Student: An exposed loop leucine marks the site on this DUF3842 family protein from Bacillota.

The target is: MKVVVIDGQGGRIGKTIIEQIRKKLPLVEIIGVGANSIAASAMLKAGATACASGENAAIYNCSDADVICGALGIAFANSMYGEISPKMARAVSESGAMKLLIPMKNGGIRVLGVEEKAVLLYVEEMVGEIVRLAEQK

The starting antibody Fv is: VH: QVQLVQSGAEVKKPGSSVKVSCKASGYGVGSRIIHWVRQAPGQGLEWMGVIDIKRGATDYNQRFKGRVTITADESTSTAYMELSSLRSEDTAVYYCARLYNSYTRHDYWGQGTLVTVSS VL: DIVMTQTPLSLSVTPGQPASISCRSSRSLERFGGNDRIHWYLQKPGQSPQLLIYKSSNRFIGVPDRFSGSGSGTDFTLKISRVEAEDVGVYYCSQHFYYMLTFGQGTKLEIK

Here is the predicted structure of the unmutated complex.
Amino acid sequence: MKVVVIDGQGGRIGKTIIEQIRKKLPLVEIIGVGANSIAASAMLKAGATACASGENAAIYNCSDADVICGALGIAFANSMYGEISPKMARAVSESGAMKLLIPMKNGGIRVLGVEEKAVLLYVEEMVGEIVRLAEQK
Amino acid sequence: QVQLVQSGAEVKKPGSSVKVSCKASGYGVGSRIIHWVRQAPGQGLEWMGVIDIKRGATDYNQRFKGRVTITADESTSTAYMELSSLRSEDTAVYYCARLYNSYTRHDYWGQGTLVTVSS
Amino acid sequence: DIVMTQTPLSLSVTPGQPASISCRSSRSLERFGGNDRIHWYLQKPGQSPQLLIYKSSNRFIGVPDRFSGSGSGTDFTLKISRVEAEDVGVYYCSQHFYYMLTFGQGTKLEIK
């Protein structure tokens, strides 16, 4: 099972996701893809199996991912102050992977019918879904 | 190239334990994940468990009912598989392997270690 | 747990003739991104298993193009277009999703 975590800016969301996945699934393959090198480094330190940064890394790793995780903005062109390129967003949205995305209030996006929660609570739900997938009996 | 070199063949009595080593050597960036797979004479492949050499995290096939313990020494890049309370049915060739993944794109198997359990 | 069932369990082939080996999973492998989780191995006599096909249809490096893999869902096939003497051994399909591996029973290929 290959989990791809995508983040930009300072990598804070990606770091949190990876730390929480590792608590429940210590052996899972996690590839951190940073929109920049700072985000990639943060995810590597958080316990990703490996990290890369940039548009081609996102396209490459999304193509064979089982699960793609991150903020909702990773599926929207030019989100994160332009760090999510149109090709990155397309790679996320067109992937056959399950997308587990945290609904963040930014970038002109409002998800109707979603209760506002602290980021950690969304991450806990996300990790619960990944554990359920890994436990396919 | 990465190579997986296993310890030599062993003959054991029922009720004893065996510990097989698997040393990763050679050049290259690779996965730290070592799988253990056994093959009884004339039989198929049976997965036993897995370890992350760096993190020490493990998982096991429940069929072995806690008889298997997989450990590692990161400083020597060596994994160990210990099988206790040996039975004649445990006579097999024991393999360690680094399996294909999208990160390394490598697939390497050790040469196998024959463990014979007889009275 | 997913069970991988191979047919036939034994195959005797005249050199130069085609061979086909089937592998069936107890559950569909198309969930969550398709059937890319199946691999094929060859274990030649006295040797360790070696990877032939990864992710259903991709030949591993150095594998001759007479080997091909196909299939989806529950049904997967390994084909050898022209069997050669060096192809003798036991063929295994395998699946892993989280680090738990599942192997088929094996198919022994012999030359007539």
């Amino acid at each position: 099972m290959k989990v791809v975590v995508i983040d930009g800016q300072g990598g804070r969301i990606g770091k949190t996701i990876i730390e929480q996945i590792r608590k429940k699934l210590p052996l899972v393959e996690i590839i951190g893809v940073g929109a920049n090198s700072i985000a990639a480094s943060a995810m590597l330190k958080a316990g990703a199996t490996a990290c890369a940064s940039g548009e081609n890394a996102a396209i490459y790793n999304c193509s064979d991912a089982d699960v793609i995780c991150g903020a909702l903005g990773i599926a929207f062109a030019n989100s994160m102050y332009g760090e999510i390129s149109p090709k990155m967003a397309r790679a996320v949205s067109e992937s056959g992977a399950m997308k587990l995305l945290i609904p963040m209030k930014n970038g002109g996006i409002r998800v109707l019918g979603v209760e506002e929660k602290a980021v950690l609570l969304y991450v806990e739900e996300m990790v619960g879904e990944i554990v359920r997938l890994a436990e396919q009996k | 190239q990465v190579q997986l070199v296993q310890s030599g063949a062993e003959v054991k009595k029922p009720g004893s334990s065996v510990k097989v080593s698997c040393k990763a050597s050679g050049y290259g960036v690779g996965s730290r994940i070592i799988h253990w797979v056994r093959q009884a004479p004339g039989q198929g492949l049976e997965w036993m468990g897995v370890i992350d050499i760096k993190r020490g995290a493990t998982d096991y096939n429940q069929r072995f009912k806690g008889r298997v313990t997989i450990t590692a020494d990161e400083s020597t890049s060596t994994a160990y598989m210990e099988l206790s309370s040996l039975r004649s049915e445990d006579t097999a060739v024991y393999y360690c392997a680094r399996l294909y993944n999208s990160y390394t794109r490598h697939d390497y198997w050790g040469q196998g270690t024959l463990v014979t359990v007889s009275s | 747990d997913i069970v991988m069932t191979q047919t036939p369990l034994s195959l005797s082939v005249t050199p130069g003739q085609p061979a086909s080996i089937s592998c069936r999973s107890s559950r569909s492998l198309e969930r969550f991104g398709g059937n890319d989780r199946i691999h094929w191995y060859l274990q030649k006599p006295g040797q360790s298993p070696q990877l032939l096909i990864y992710k259903s249809s991709n030949r591993f490096i150095g594998v001759p193009d007479r080997f091909s893999g196909s299939g989806s869902g529950t049904d997967f096939t390994l084909k050898i277009s022209r069997v050669e003497a060096e192809d003798v051994g036991v063929y295994y399909c395998s699946q892993h999703f989280y680090y738990m591996l599942t192997f088929g029973q094996g198919t022994k290929l012999e030359i007539k």

Tutor: All structures and binding outcomes here are computed, not measured. Numbering is sequential along each chain, and residues without a chain label are the target's.

Student: Light-chain R37 forms a salt bridge with D66, while light-chain Y98 rests against L25, L27, V28 and A134. Do R37F and Y98L on that chain help or harm?

Tutor: They greatly harm predicted binding. No reliable pose emerges, so contacts cannot explain why, though phenylalanine cannot preserve a salt bridge.

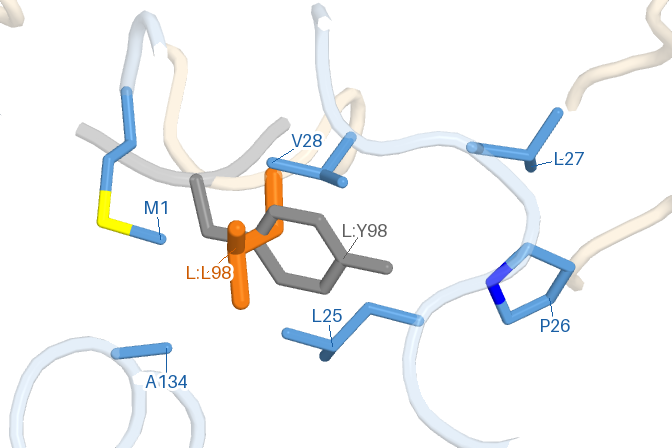
Light-chain Y98L near L25, L27 and V28, with the old side chain gray, the new orange and target residues blue. Only one of the repeated predictions is pictured each time, with dashes for its possible hydrogen bonds; some don't hold up in repeat predictions, and the text doesn't count them.

Student: Heavy-chain S102 hydrogen-bonds to K2 and E29; light-chain F32 touches M98 and L133. Does heavy-chain S102P with light-chain F32Y and Y98G reduce affinity?

Tutor: Yes, predicted affinity falls sharply. The complex is too uncertain to single out a cause.

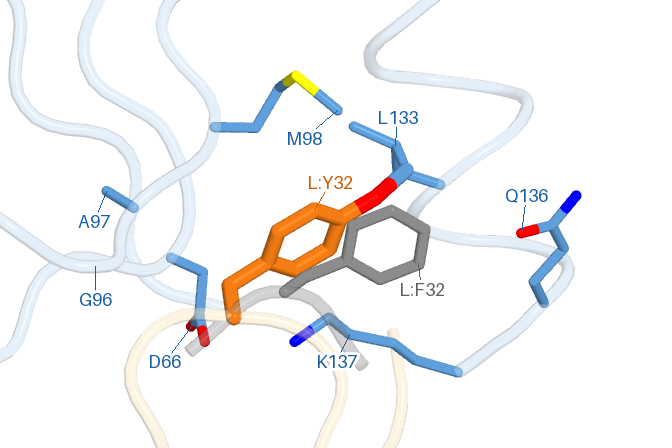
Light-chain F32Y near M98 and L133.

Student: Heavy-chain V50 and N101 graze L27 and E29 respectively; light-chain Y99 touches L27 and V28. Is binding better after heavy-chain V50A and N101T with light-chain Y99D?

Tutor: Better, the prediction says, and all three carry forward. Light-chain D99 makes a backbone hydrogen bond with A134, light-chain I2 reaches Q136, and L27 exchanges heavy-chain A57 for heavy-chain D59. The antibody may sit more favorably.

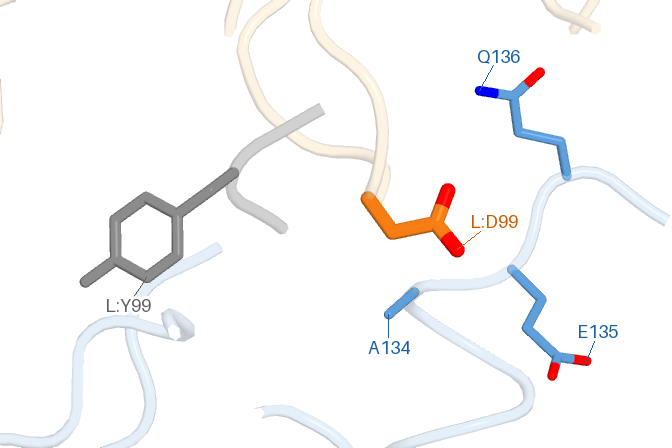
Light-chain Y99D near A134 and Q136, with the old binder overlaid on the new pose.

Student: Light-chain R31 and R37 now form salt bridges with D66, and light-chain G33 bonds to G96's backbone. What is the net effect of light-chain R31M, G33S and R37Y?

Tutor: A predicted gain, so these stay. Light-chain S33, N35 and Y37 all hydrogen-bond to D66, while light-chain M31 and Y37 cover M1. Neutral donors plus packing plausibly outweigh the lost salt bridges.

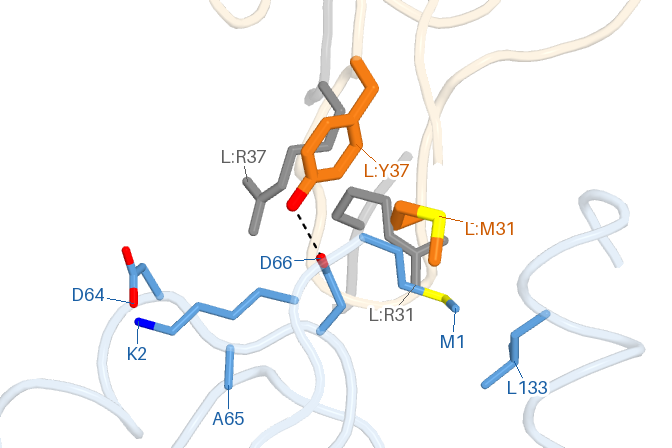
Light-chain R37Y and R31M near M1 and D66.

Student: Light-chain S33 and Y37 hold D66, and light-chain Y98 touches L25, V28 and A134. Does the light-chain S33F, Y37W, Y98P mutant show enhanced affinity?

Tutor: No, expected affinity is much diminished. Light-chain W37 still bonds to D66, but light-chain F33 leaves it for G96, and light-chain P98 loses L25 and V28. Either loss could contribute.

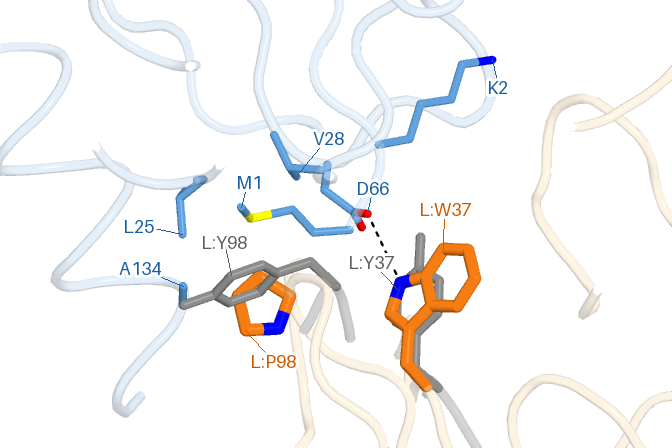
Light-chain Y98P and Y37W near M1, D66 and A134.

Student: Heavy-chain R105 hydrogen-bonds to Y60; light-chain D99 now lacks a steady partner. Which binds more tightly, heavy-chain R105K with light-chain D99F, or the best design so far?

Tutor: Neither; the predictions look equivalent, so nothing is adopted. The lysine only brushes Y60, while the phenylalanine meets L27 and V28, perhaps compensating.

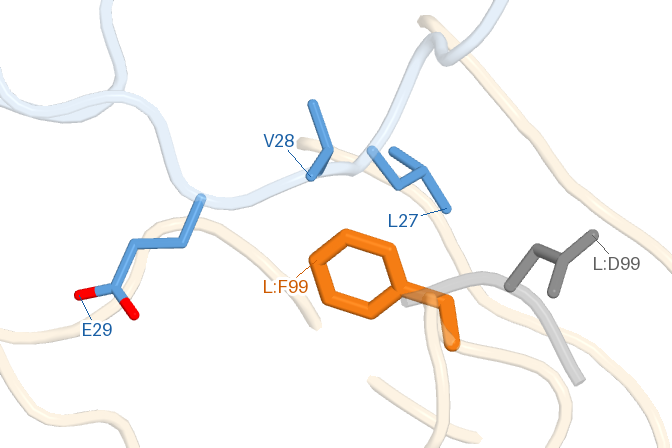
Light-chain D99F near L27 and V28.

Student: Heavy-chain G28 has no stable contact, and light-chain F97 pairs backbones with M1. Does heavy-chain G28T with light-chain F97I help or harm?

Tutor: It helps modelled binding, and both are kept. The isoleucine retains the backbone bond and fits against A134 and Q136. That packing may be the reason, though it is not separated from the threonine, which makes no steady contact.

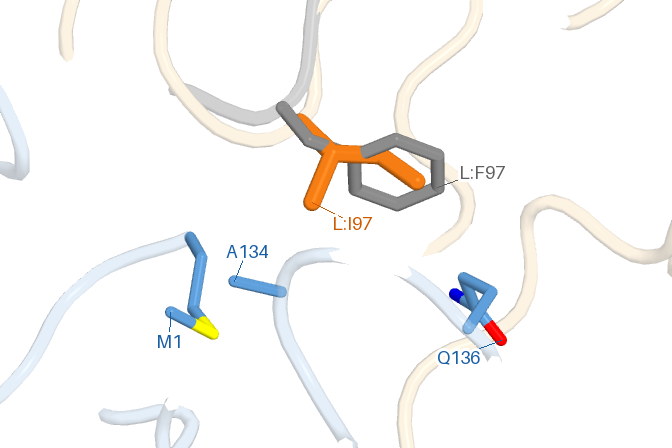
Light-chain F97I near M1, A134 and Q136.

Student: Heavy-chain A57 and T58 skim P26 and L27; light-chain F32 lies against A97 and M98. Do heavy-chain A57F and T58G with light-chain F32Y reduce affinity?

Tutor: Yes, computed affinity drops steeply. All three positions keep their contacts, leaving the drop largely unexplained.

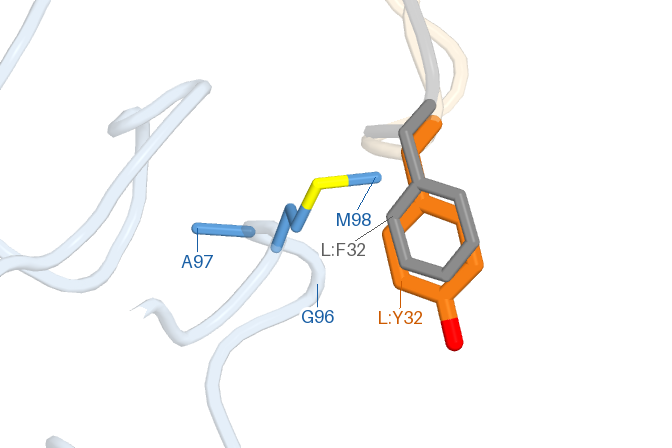
Light-chain F32Y near A97 and M98.

Student: Heavy-chain Y103 touches I31 and A50, its backbone bonding to E29. Light-chain E30 grazes Q136, and light-chain Y37 holds M1 and D66. Is binding better after heavy-chain Y103N with light-chain E30Y and Y37F?

Tutor: No, it is predicted to be far worse, without a trustworthy pose. Removing a packing ring and a hydrogen-bonding hydroxyl could both hurt.

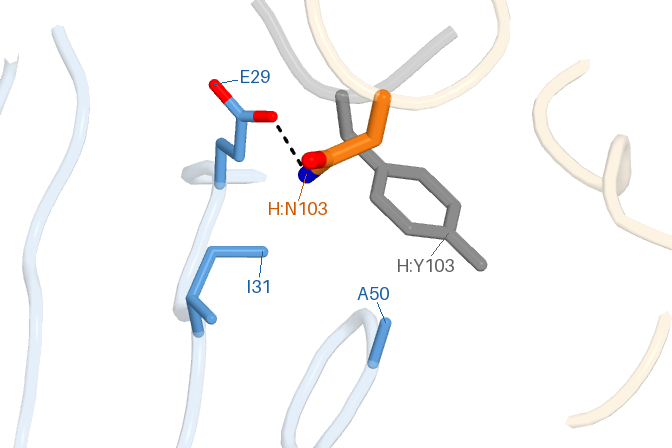
Heavy-chain Y103N near E29, I31 and A50.

Student: With that heavy-chain ring on I31 and A50, and light-chain D99 against L27, what is the net effect of heavy-chain Y103E plus light-chain D99F?

Tutor: A predicted loss. The phenylalanine keeps L27, but the glutamate gives up the ring's packing and approaches E29, which probably repels it.

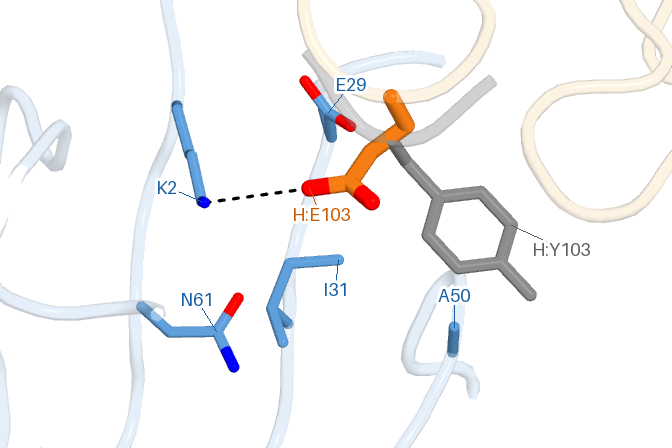
Heavy-chain Y103E near E29, I31 and A50.

Student: Light-chain F32 touches A97 and M98, light-chain S33 bonds to D66, and light-chain D99 meets L27. Do light-chain F32I, S33W and D99L enhance affinity?

Tutor: No, modelled affinity is greatly diminished, and no dependable pose appears. Tryptophan might be too bulky beside D66.

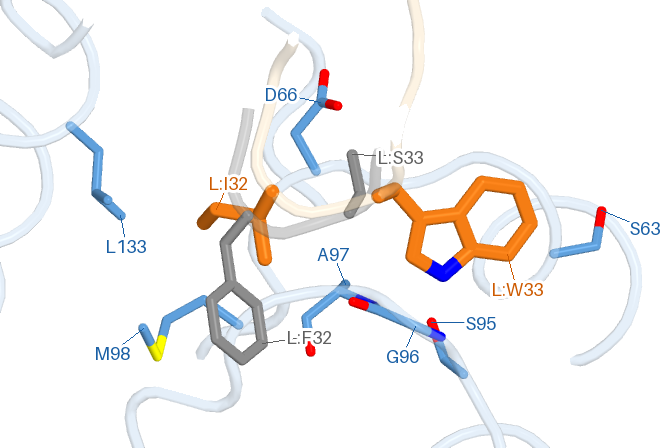
Light-chain S33W and F32I near D66, A97 and M98.

Student: Heavy-chain S31 has no steady partner; heavy-chain R55 touches R22 and G47 and bonds to P26's backbone. Which binds more tightly, the heavy-chain S31D, R55Y mutant or the best design so far?

Tutor: The best design so far, by a wide predicted margin. The aspartate finds no partner, and the tyrosine bonds to L44's backbone instead. Arginine's contacts may be worth its like charge beside R22.

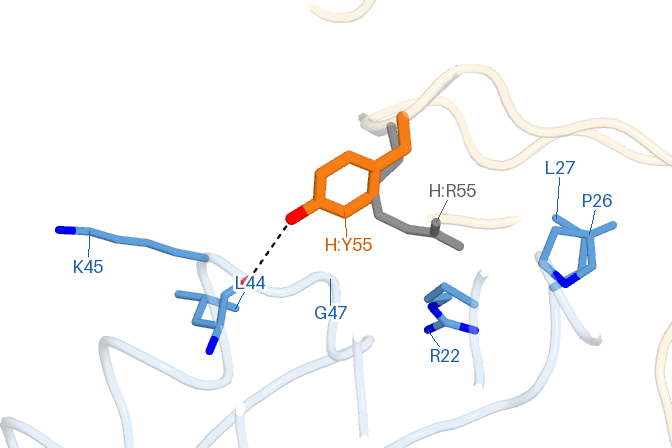
Heavy-chain R55Y near R22, P26 and L44.

Student: Heavy-chain S102 bonds to E29, and heavy-chain R105 currently pairs with D64. Do heavy-chain S102K and R105I help or harm?

Tutor: They severely harm predicted binding. The lysine reaches Y60, N61 and D64 but sits near positive K2, and the isoleucine disengages. Heavy-chain Y103 also loses E29 and A50, suggesting a displaced loop.

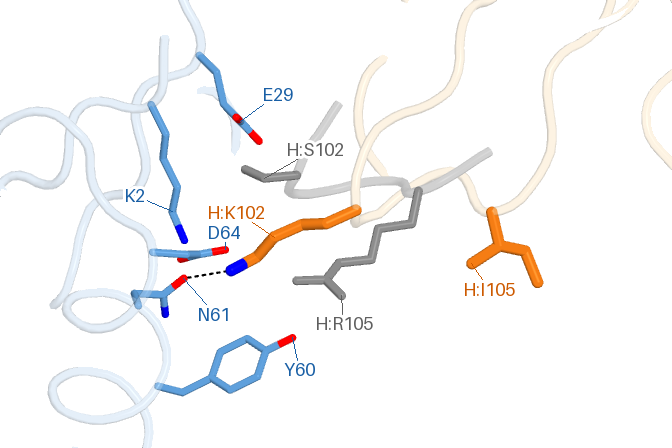
Heavy-chain S102K and R105I near K2, E29 and D64.

Student: Light-chain L29 brushes Q136, and light-chain D99 touches L27. Do light-chain L29V and D99P reduce affinity?

Tutor: No, they raise predicted affinity, and both carry forward. Their own contacts persist, while light-chain Y98 gains packing with L27 and V28 and a bond to L27's backbone. Proline may steady that loop, although the valine could contribute.

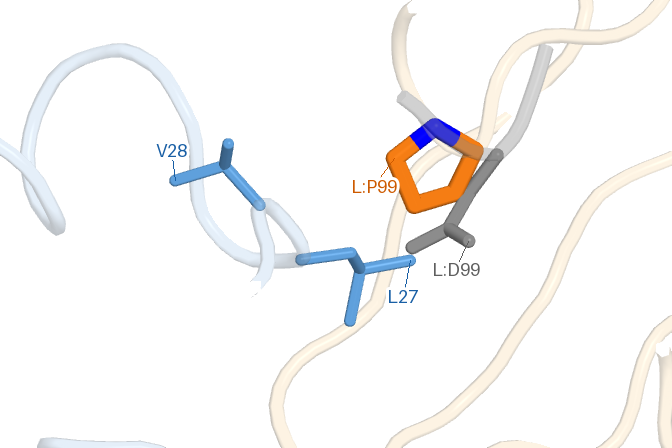
Light-chain D99P near L27 and V28.

Student: Heavy-chain A57 skims P26 and L27, light-chain E30's backbone bonds to Q136, and light-chain Y98 covers L25, L27 and V28. Is binding better after heavy-chain A57P with light-chain E30Q and Y98R?

Tutor: It is about unchanged in the prediction, so none is kept. The proline and glutamine preserve the old contacts, while the arginine retains only L25. The contacts don't explain this tolerance.

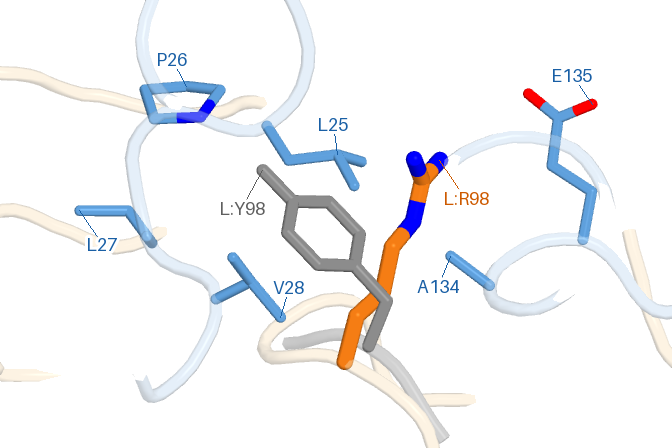
Light-chain Y98R near L25, L27 and V28.

Student: Heavy-chain R32 bonds to T49's backbone, heavy-chain Y103 meets E29, I31 and A50, and light-chain Y37 holds M1 and D66. What is the net effect of heavy-chain R32W and Y103V with light-chain Y37L?

Tutor: A loss in computed binding. The tryptophan disengages, the valine touches K2, E29 and I31, and the leucine keeps only M1. Lost hydrogen bonds probably outweigh contacts gained elsewhere.

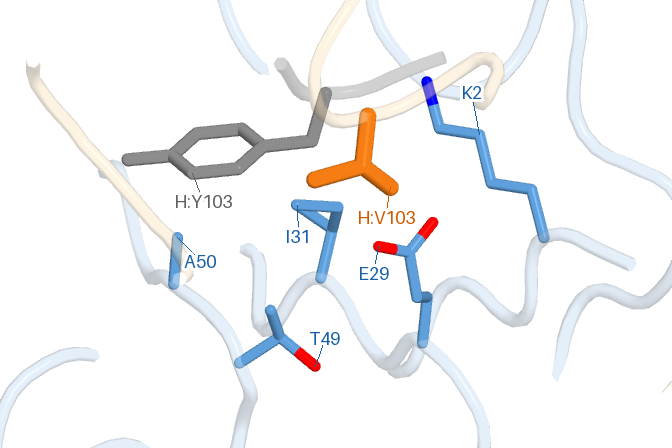
Heavy-chain Y103V near K2, E29 and I31.

Student: Heavy-chain R105 bonds to Y60, while light-chain L101 has no stable contact. Does heavy-chain R105K with light-chain L101Y enhance affinity?

Tutor: No, expected affinity is comparable, and neither is adopted. The lysine grazes Y60 and the tyrosine finds no partner, suggesting the Y60 bond matters little.

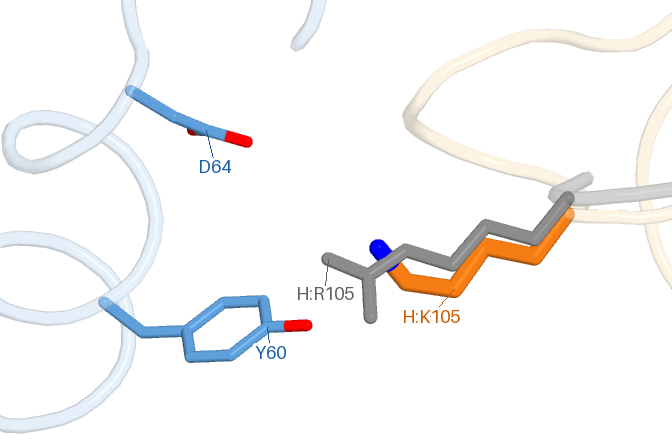
Heavy-chain R105K near Y60 and D64.

Student: Which design is best overall?

Tutor: The one combining heavy-chain G28T, V50A and N101T with light-chain L29V, R31M, G33S, R37Y, F97I and Y99P. It is predicted to bind far better than the start, with a confidently modelled interface.

Its sequence is: VH: QVQLVQSGAEVKKPGSSVKVSCKASGYTVGSRIIHWVRQAPGQGLEWMGAIDIKRGATDYNQRFKGRVTITADESTSTAYMELSSLRSEDTAVYYCARLYTSYTRHDYWGQGTLVTVSS VL: DIVMTQTPLSLSVTPGQPASISCRSSRSVEMFSGNDYIHWYLQKPGQSPQLLIYKSSNRFIGVPDRFSGSGSGTDFTLKISRVEAEDVGVYYCSQHIYPMLTFGQGTKLEIK

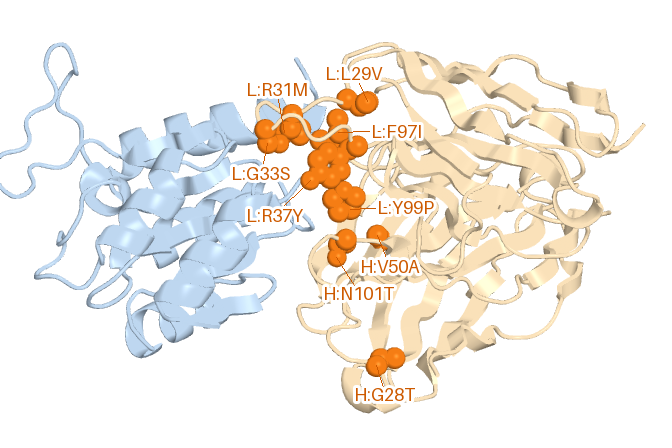
The final complex, target pale blue and binder pale orange, with side chains differing from the start as orange spheres.

Student: What does this target want from a binder?

Tutor: Replacements come in groups, so individual preferences are inferences. Around D66 and M1, the predictions favor neutral hydrogen-bond donors, light-chain S33, N35 and Y37, beside nonpolar light-chain M31. They favor hydrophobic packing from light-chain F32 on M98, light-chain I97 on A134, and light-chain Y98 and P99 along the L27 loop. They also favor small, polar heavy-chain S102 at E29, aromatic heavy-chain Y103 over I31 and A50, and heavy-chain R55 reaching P26's backbone.

They disfavor mutants with bulk at light-chain 33, no donor at light-chain 37, positive charge near K2 or negative charge near E29.